The target is the Type II secretion system protein GspB C-terminal domain-containing protein from Burkholderiales genera incertae sedis.

Target sequence, whose residues are named without a prefix: MDPAPAPTPSSKVPTLAELPDDVRRSLPSLSVSGAMYSDSPANRMLLINNRVFHEGDQPVAGLVLEEIRLKSAVFRYRGTRYAVSY

Starting antibody Fv, numbered sequentially along its heavy (H:) and light (L:) chains: VH: EVQLVESGGGLVQPDGSLRLSCAVSGYISSALYSMNWIRQTPGKGLEWVASVFNFGSIFYNPSVKGRITISRDGSKNTFYLQMNSLRAEDTAVYYCAKGSFRGRMLILEVWGQGTLVTVSS VL: DIQLTQSPSSLSASVGDRVTITCRASKSLYFSGTNDLNWYQQKPGRAPKLLIYAADKLQSGVPSRFSGSGSGTDFTLTISSLQPEDFATYYCQQNLEPVFTFGQGTKVEIK

Modelled complex:
């Protein structure tokens, strides 16, 4: 009996600490101070430097807030994705 | 219209404890806001102490962390500041203030009248 | 912490005068398209009242004789024609970083 597992590509988003040092030093510095999660994407909010942002927003040029999760947020900067826990 | 009334101030001995209350009246229509404690002395001016957001996040000025706790009682629409191990430098008028968002920015839009805390020697 | 330094610490002026107050920040307050600098008015025995937010935006209900300007580290509050009710202490305030701070205040007194 052959197992036919669908390979699940691992797309785990690294944390800041898991990034190589040179990559981490090139990232914009942000202060993430809170998040409001919702099953409705339009109601998801992240506080960055005491300002509110939604998924798809660019808090600084070239930095995209891709996803707000319950306990972390995913950013993308110059092709690098990383997560910030909260 | 939202109104804030602080209470619980008074004279306290060094190393003592005191709990301040901020009673909120009126209707809050915003889905997102914060409640904040700001204190004021004649010599040091205005100083932020602590904040709590309606979704539960809490922030403290490092100068008071470990001695001061902000909390809320949602059933009574009241916010508290528990102050322990009080020192002379904690003598101030304590204001509560509601933070509201204008676009992306948080502003302290509504303030109470203040309550005086005096830490005597 | 971001330090805010106001100038002058106090001033005397007459009704009708143009008054300018400056606030200098120890680091740029520019973030994501705006400057995170607010101005408050405080009269004795009263809580502060918001006048200007985001450096140059007038709060609802505040007279148009109040205006704010500046960017980065240098900001100005202007009262174009001082009125009797404007004698008060004025504070700048930032909340760009989690420990938000206030300037030391500028007292505007009647001459």

All structures and effects on binding described here are computed predictions, not laboratory measurements.

Problem: How does L:S32M + L:N35Q + L:D36A compare with the starting design?

Solution: It ranks worse, and the start remains the running best. In CDR-L1, L:S32 originally hydrogen-bonds to the backbone of target P59, while the other two residues graze R51. The variant has no reliable pose, so the responsible swap is unclear.

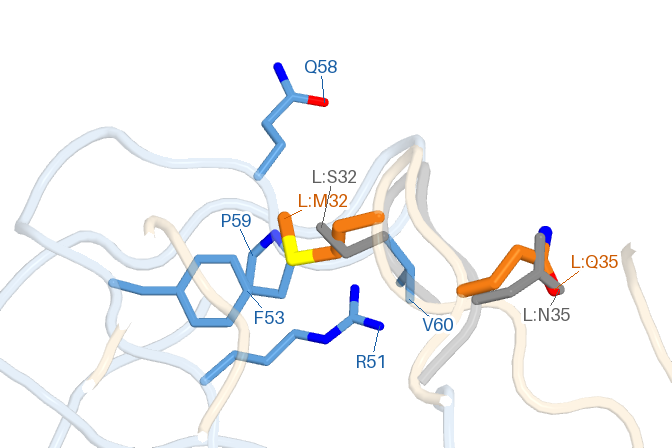
L:S32M and L:N35Q are overlaid on the earlier pose near R51 and P59, with old side chains gray, new ones orange and target residues blue. The close-ups each come from a single predicted structure, whose polar contacts are dashed; a bond that most other predictions lack is treated as absent in the text.

Problem: What does H:F55D + H:R104K + L:L96P do?

Solution: Predicted binding is weaker, and the swaps are dropped. Beforehand, H:F55 rests against A35, M36 and L47, H:R104 forms a salt bridge with D57, and the L:L96 backbone hydrogen-bonds to N49. The new contacts are uncertain, but a charged aspartate plausibly suits that nonpolar patch poorly.

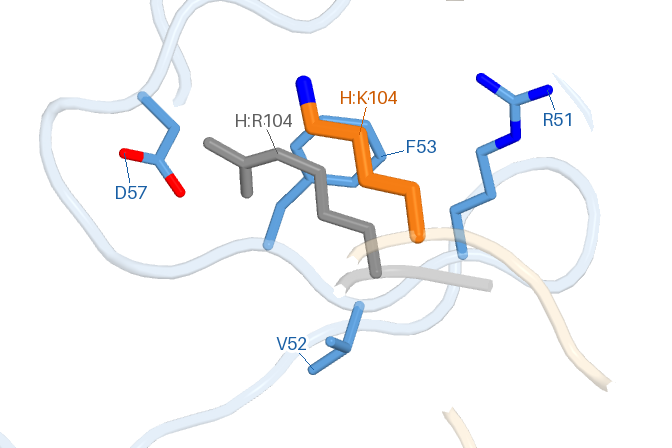
H:R104K is overlaid on the earlier pose beside V52, F53 and D57.

Problem: How does L:F31S + L:N95R + L:F100V fare?

Solution: It is predicted to diminish binding. L:F31 nestles among L30, I48, N49, R51, F53 and V60, while L:N95 and L:F100 meet N50. The variant cannot be placed confidently, though serine seems too small and polar to replace the ring.

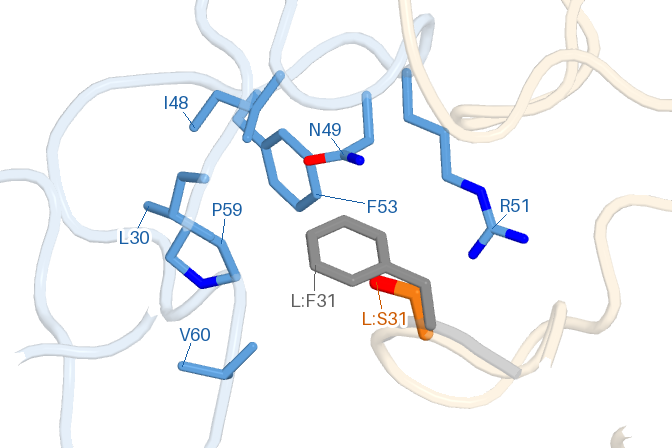
L:F31S is superimposed on the earlier pose among L30, I48, F53 and V60.

Problem: What follows from L:S32A + L:T34S?

Solution: The design ranks about the same and is not kept. Alanine lacks the hydroxyl that bonds to P59 but leans on F53 instead, and L:S34 only brushes R51 where threonine makes hydrogen bonds. The new packing may offset the lost bonds.

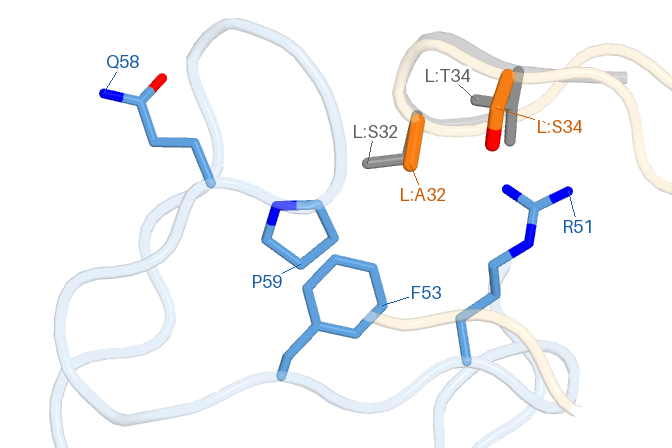
L:S32A and L:T34S appear with R51, F53 and P59.

Problem: What about H:N54S + H:S57A in CDR-H2?

Solution: Predicted binding is essentially unchanged, so the start stays. Neither residue at H:54 engages the target steadily. A faint touch from H:S57 to S33 and G34 disappears, as does H:F55 packing against A35, apparently at little cost.

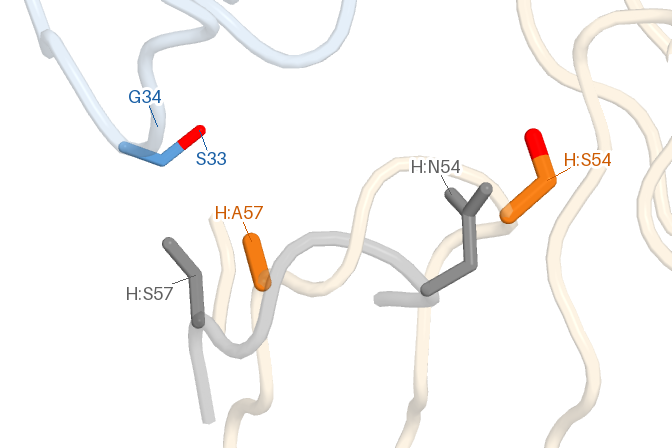
H:S57A and H:N54S are shown with S33 and G34.

Problem: Where does H:F59Y + H:R104G rank?

Solution: It ranks worse than the running best. There, H:F59 lies against S33, and H:R104 bonds to V52 and D57 while packing along R51 and F53. Tyrosine adds a hydroxyl and glycine removes a side chain, but the pose is uncertain and neither swap can be singled out.

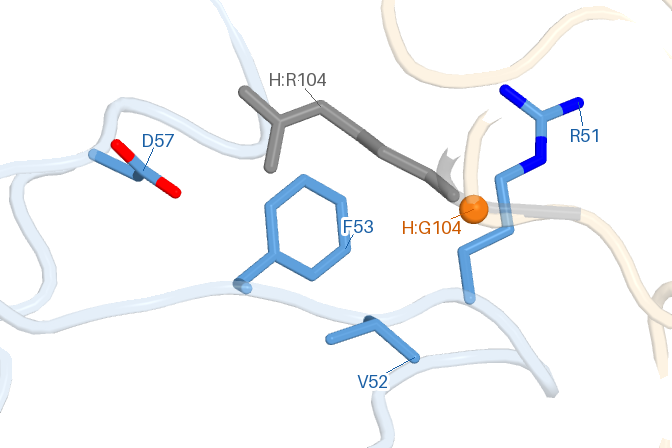
H:R104G is shown beside R51, V52, F53 and D57.

Problem: What is the effect of H:F53M + L:F31H + L:D36E?

Solution: The modelled interaction gets weaker. The swaps replace the H:F53 ring on L47, put polar histidine in the largely hydrophobic L:F31 site and lengthen an acid near R51. Poorer nonpolar packing is a reasonable guess, although no dependable pose confirms it.

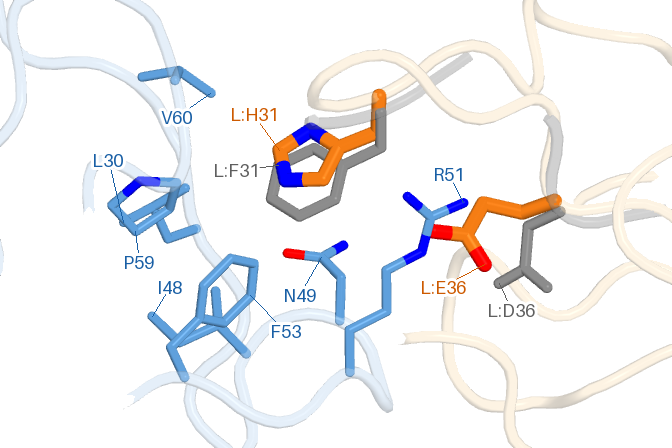
L:F31H and L:D36E are laid onto the earlier pose near I48, R51 and F53.

Problem: How does L:F31I + L:D36Y turn out?

Solution: It is predicted to destabilize the complex, and its contacts are unresolved. Isoleucine is hydrophobic, but its branched shape may not match the flat ring's fit against I48 and F53. The bulky tyrosine near N49 and R51 could also be responsible.

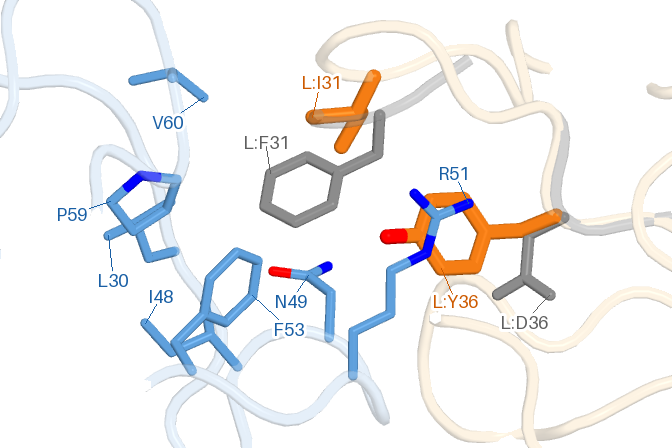
L:F31I and L:D36Y are overlaid on the earlier pose by I48, N49, R51 and F53.

Problem: What happens with H:S57D + L:F31G + L:D36E?

Solution: Predicted binding is weaker, leaving the start as the running best. Glycine removes the L:F31 ring altogether, and no trustworthy pose emerges. All four designs that replace this phenylalanine rank worse, which suggests it is an anchor, though each carries other swaps.

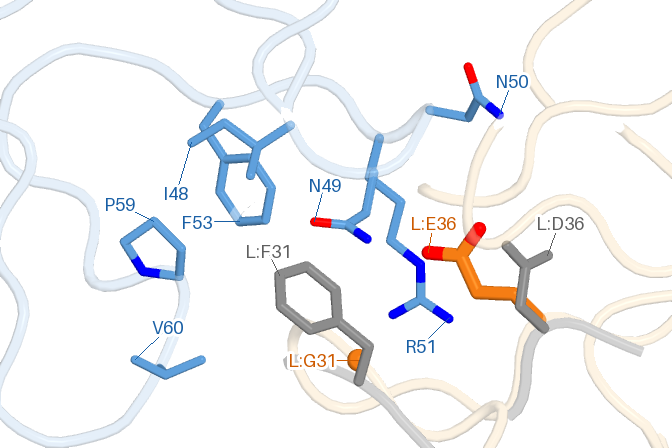
L:F31G and L:D36E are superimposed on the earlier pose near I48, R51 and V60.

Problem: How does H:G103E + L:T34S + L:P98K compare?

Solution: It ranks better and becomes the running best. In CDR-L3, L:K98 packs against S33, whereas proline only skims S31 and N50. Position H:103 still has no steady contact, and L:S34 retains the hydrogen bonds to R51. H:R104 packing on R51 and the L:L96 bond to N49 are lost. The lysine's reach may explain the gain, but it is not tested alone.

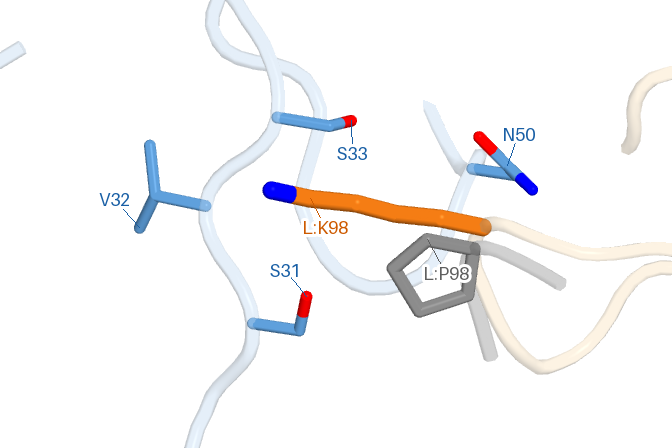
L:P98K is shown with S31, S33 and N50.

Problem: On this new background, what does H:A31K + H:R104G do?

Solution: The pair is predicted to boost binding and is carried forward. Where alanine has no steady contact, H:K31 in CDR-H1 hydrogen-bonds to N43 and lies against M45, as suits a long carbon chain with a polar tip. H:G104 gives up the D57 salt bridge and F53 packing but keeps the backbone-to-backbone bond with V52, so the arginine appears dispensable here. Elsewhere, the L:L96 and L:K98 backbones gain bonds to N49, while L:F31 loses its packing on N49, L:K98 its packing on S33, and L:S34 one bond to R51.

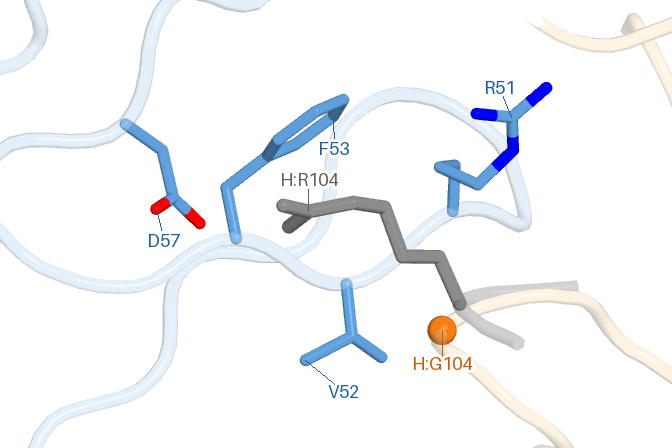
H:R104G appears next to V52, F53 and D57.

Problem: What comes of H:S57A + L:K98P?

Solution: The design ranks far worse and is discarded. H:A57 grazes S33 just as serine does. L:P98 merely brushes N50, and the backbone bonds to N49 from both L:98 and L:L96 vanish. Proline, with its rigid ring and no amide hydrogen, is the likelier cause.

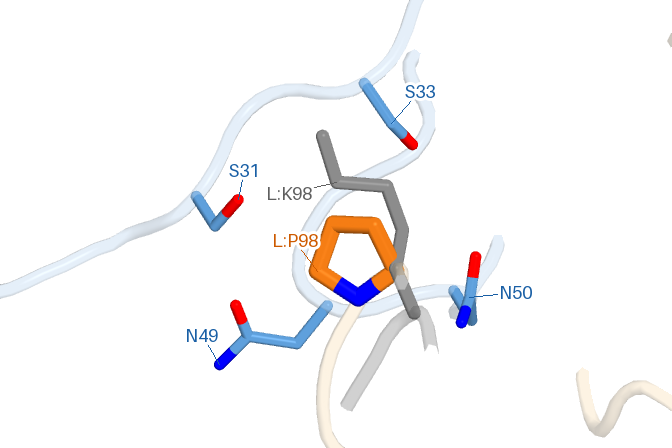
L:K98P is shown near S33, N49 and N50.

Problem: How does H:L32I + H:F59H + L:F100L fare?

Solution: Predicted binding is much weaker. In the running best, H:L32 fits against M36, M45 and V52, H:F59 meets S33, and L:F100 lightly touches N50. Altered branching at H:32 or a more polar ring at H:59 could disturb that fit, but the variant's pose is too uncertain to tell.

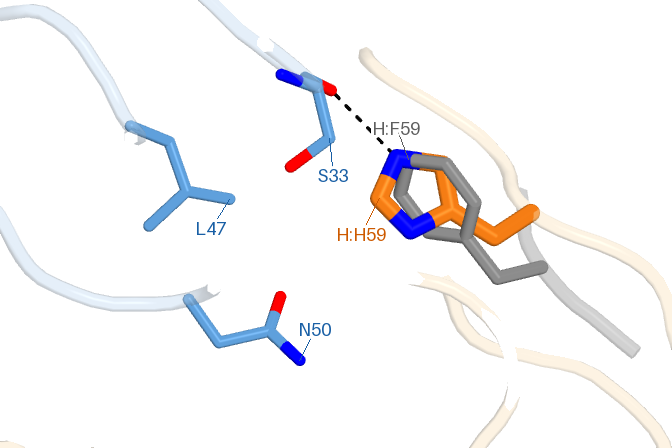
H:F59H is drawn with S33, L47 and N50.

Problem: What results from H:N54S + L:S32A + L:D36S?

Solution: The modelled interaction gets weaker, so the running best stands. L:A32 keeps F53 but loses P59, and L:S36 offers R51 a hydrogen bond in place of a salt bridge. Position H:54 still just grazes M36. CDR-H2 gains contacts at S33 and G34, but H:K31 releases N43 and M45, and H:L32 releases V52. The losses seem to outweigh the gains.

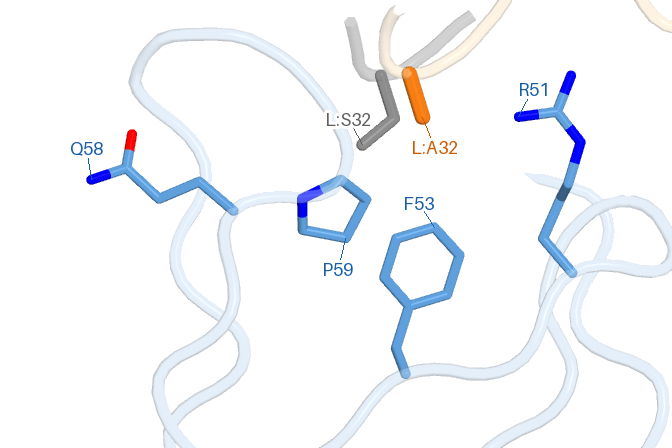
L:S32A is shown beside F53, Q58 and P59.

Problem: Where does H:S57A + L:F100L land?

Solution: It is predicted to stabilize the complex and becomes the running best. Both positions touch the target only lightly before and after, H:57 at S33 and L:100 at N50. H:F55 gains packing against G34 and L:K98 against S33, while L:N95 loses its backbone bond to N50. These small shifts do not clearly explain the improvement.

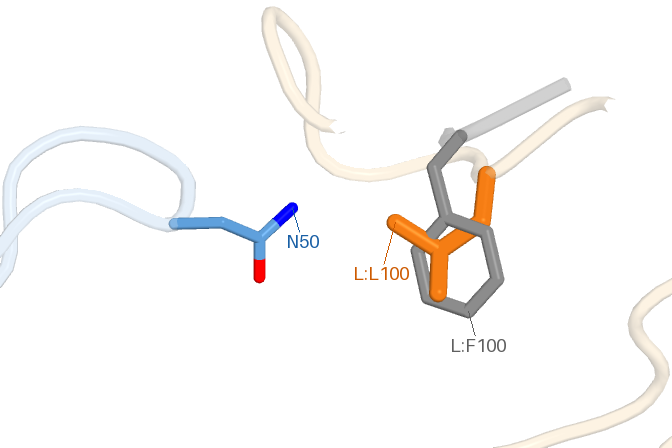
L:F100L is shown with N50.

Problem: What is the effect of H:F53T + L:E97T?

Solution: It is predicted to diminish binding greatly and is set aside. L:T97 preserves the backbone bond to N50, but H:T53 has no steady contact where phenylalanine covers L47. Losing that hydrophobic cover probably matters most, despite regained contacts from H:F55 to A35 and L:N95 to N50.

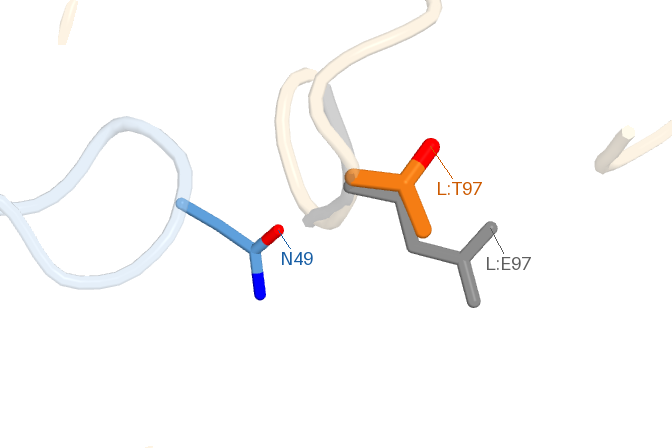
L:E97T is drawn alongside N49.

Problem: How does L:S32A + L:K98P compare with the running best?

Solution: It ranks far worse. L:A32 loses its packing and hydrogen bond at P59, and L:P98 loses the N49 bond and only skims S33 and N50. H:F55 also leaves L47, although L:N95 recovers its N50 bond. Both designs that restore this proline fall steeply, which points toward L:98.

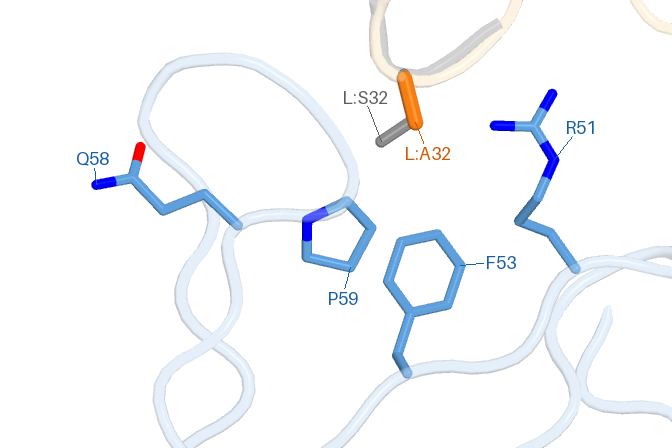
L:S32A appears with R51, F53 and P59.

The overall best design carries H:A31K + H:S57A + H:G103E + H:R104G + L:T34S + L:P98K + L:F100L. It ranks far better than the start, and its interface is predicted with moderate confidence.

Final sequence: VH: EVQLVESGGGLVQPDGSLRLSCAVSGYISSKLYSMNWIRQTPGKGLEWVASVFNFGAIFYNPSVKGRITISRDGSKNTFYLQMNSLRAEDTAVYYCAKGSFREGMLILEVWGQGTLVTVSS VL: DIQLTQSPSSLSASVGDRVTITCRASKSLYFSGSNDLNWYQQKPGRAPKLLIYAADKLQSGVPSRFSGSGSGTDFTLTISSLQPEDFATYYCQQNLEKVLTFGQGTKVEIK

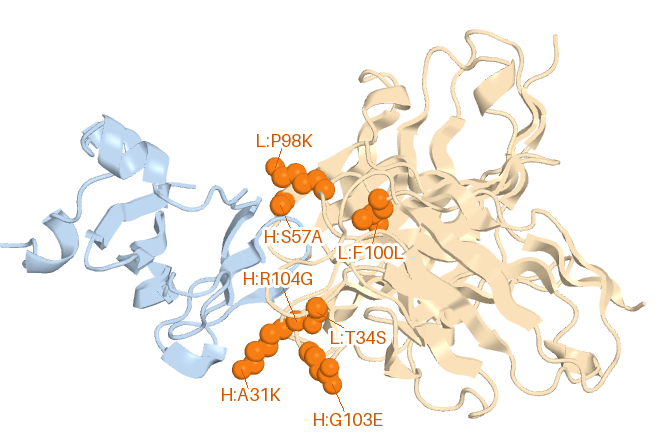
The whole final complex shows the target in pale blue, the binder in pale orange and side chains that differ from the start as orange spheres.

Against this target, the predictions favor a hydrophobic core: phenylalanine at L:31 against L30, I48 and F53, the rings of H:F53, H:F55 and H:F101 around L47, and leucine at H:32 against M45 and V52. Around that core they favor lysine at H:31 for N43 and M45, serine at L:32 for the P59 backbone, aspartate at L:36 for R51, and lysine at L:98, which packs against S33 while its backbone bonds to N49. Backbone bonds also link L:97 to N50 and H:104 to V52, and glycine suffices for the latter.

The predictions argue against proline at L:98, small or polar replacements for the core rings, and giving up the P59 bond and R51 salt bridge together. Because every design combines swaps, each of these preferences remains an inference.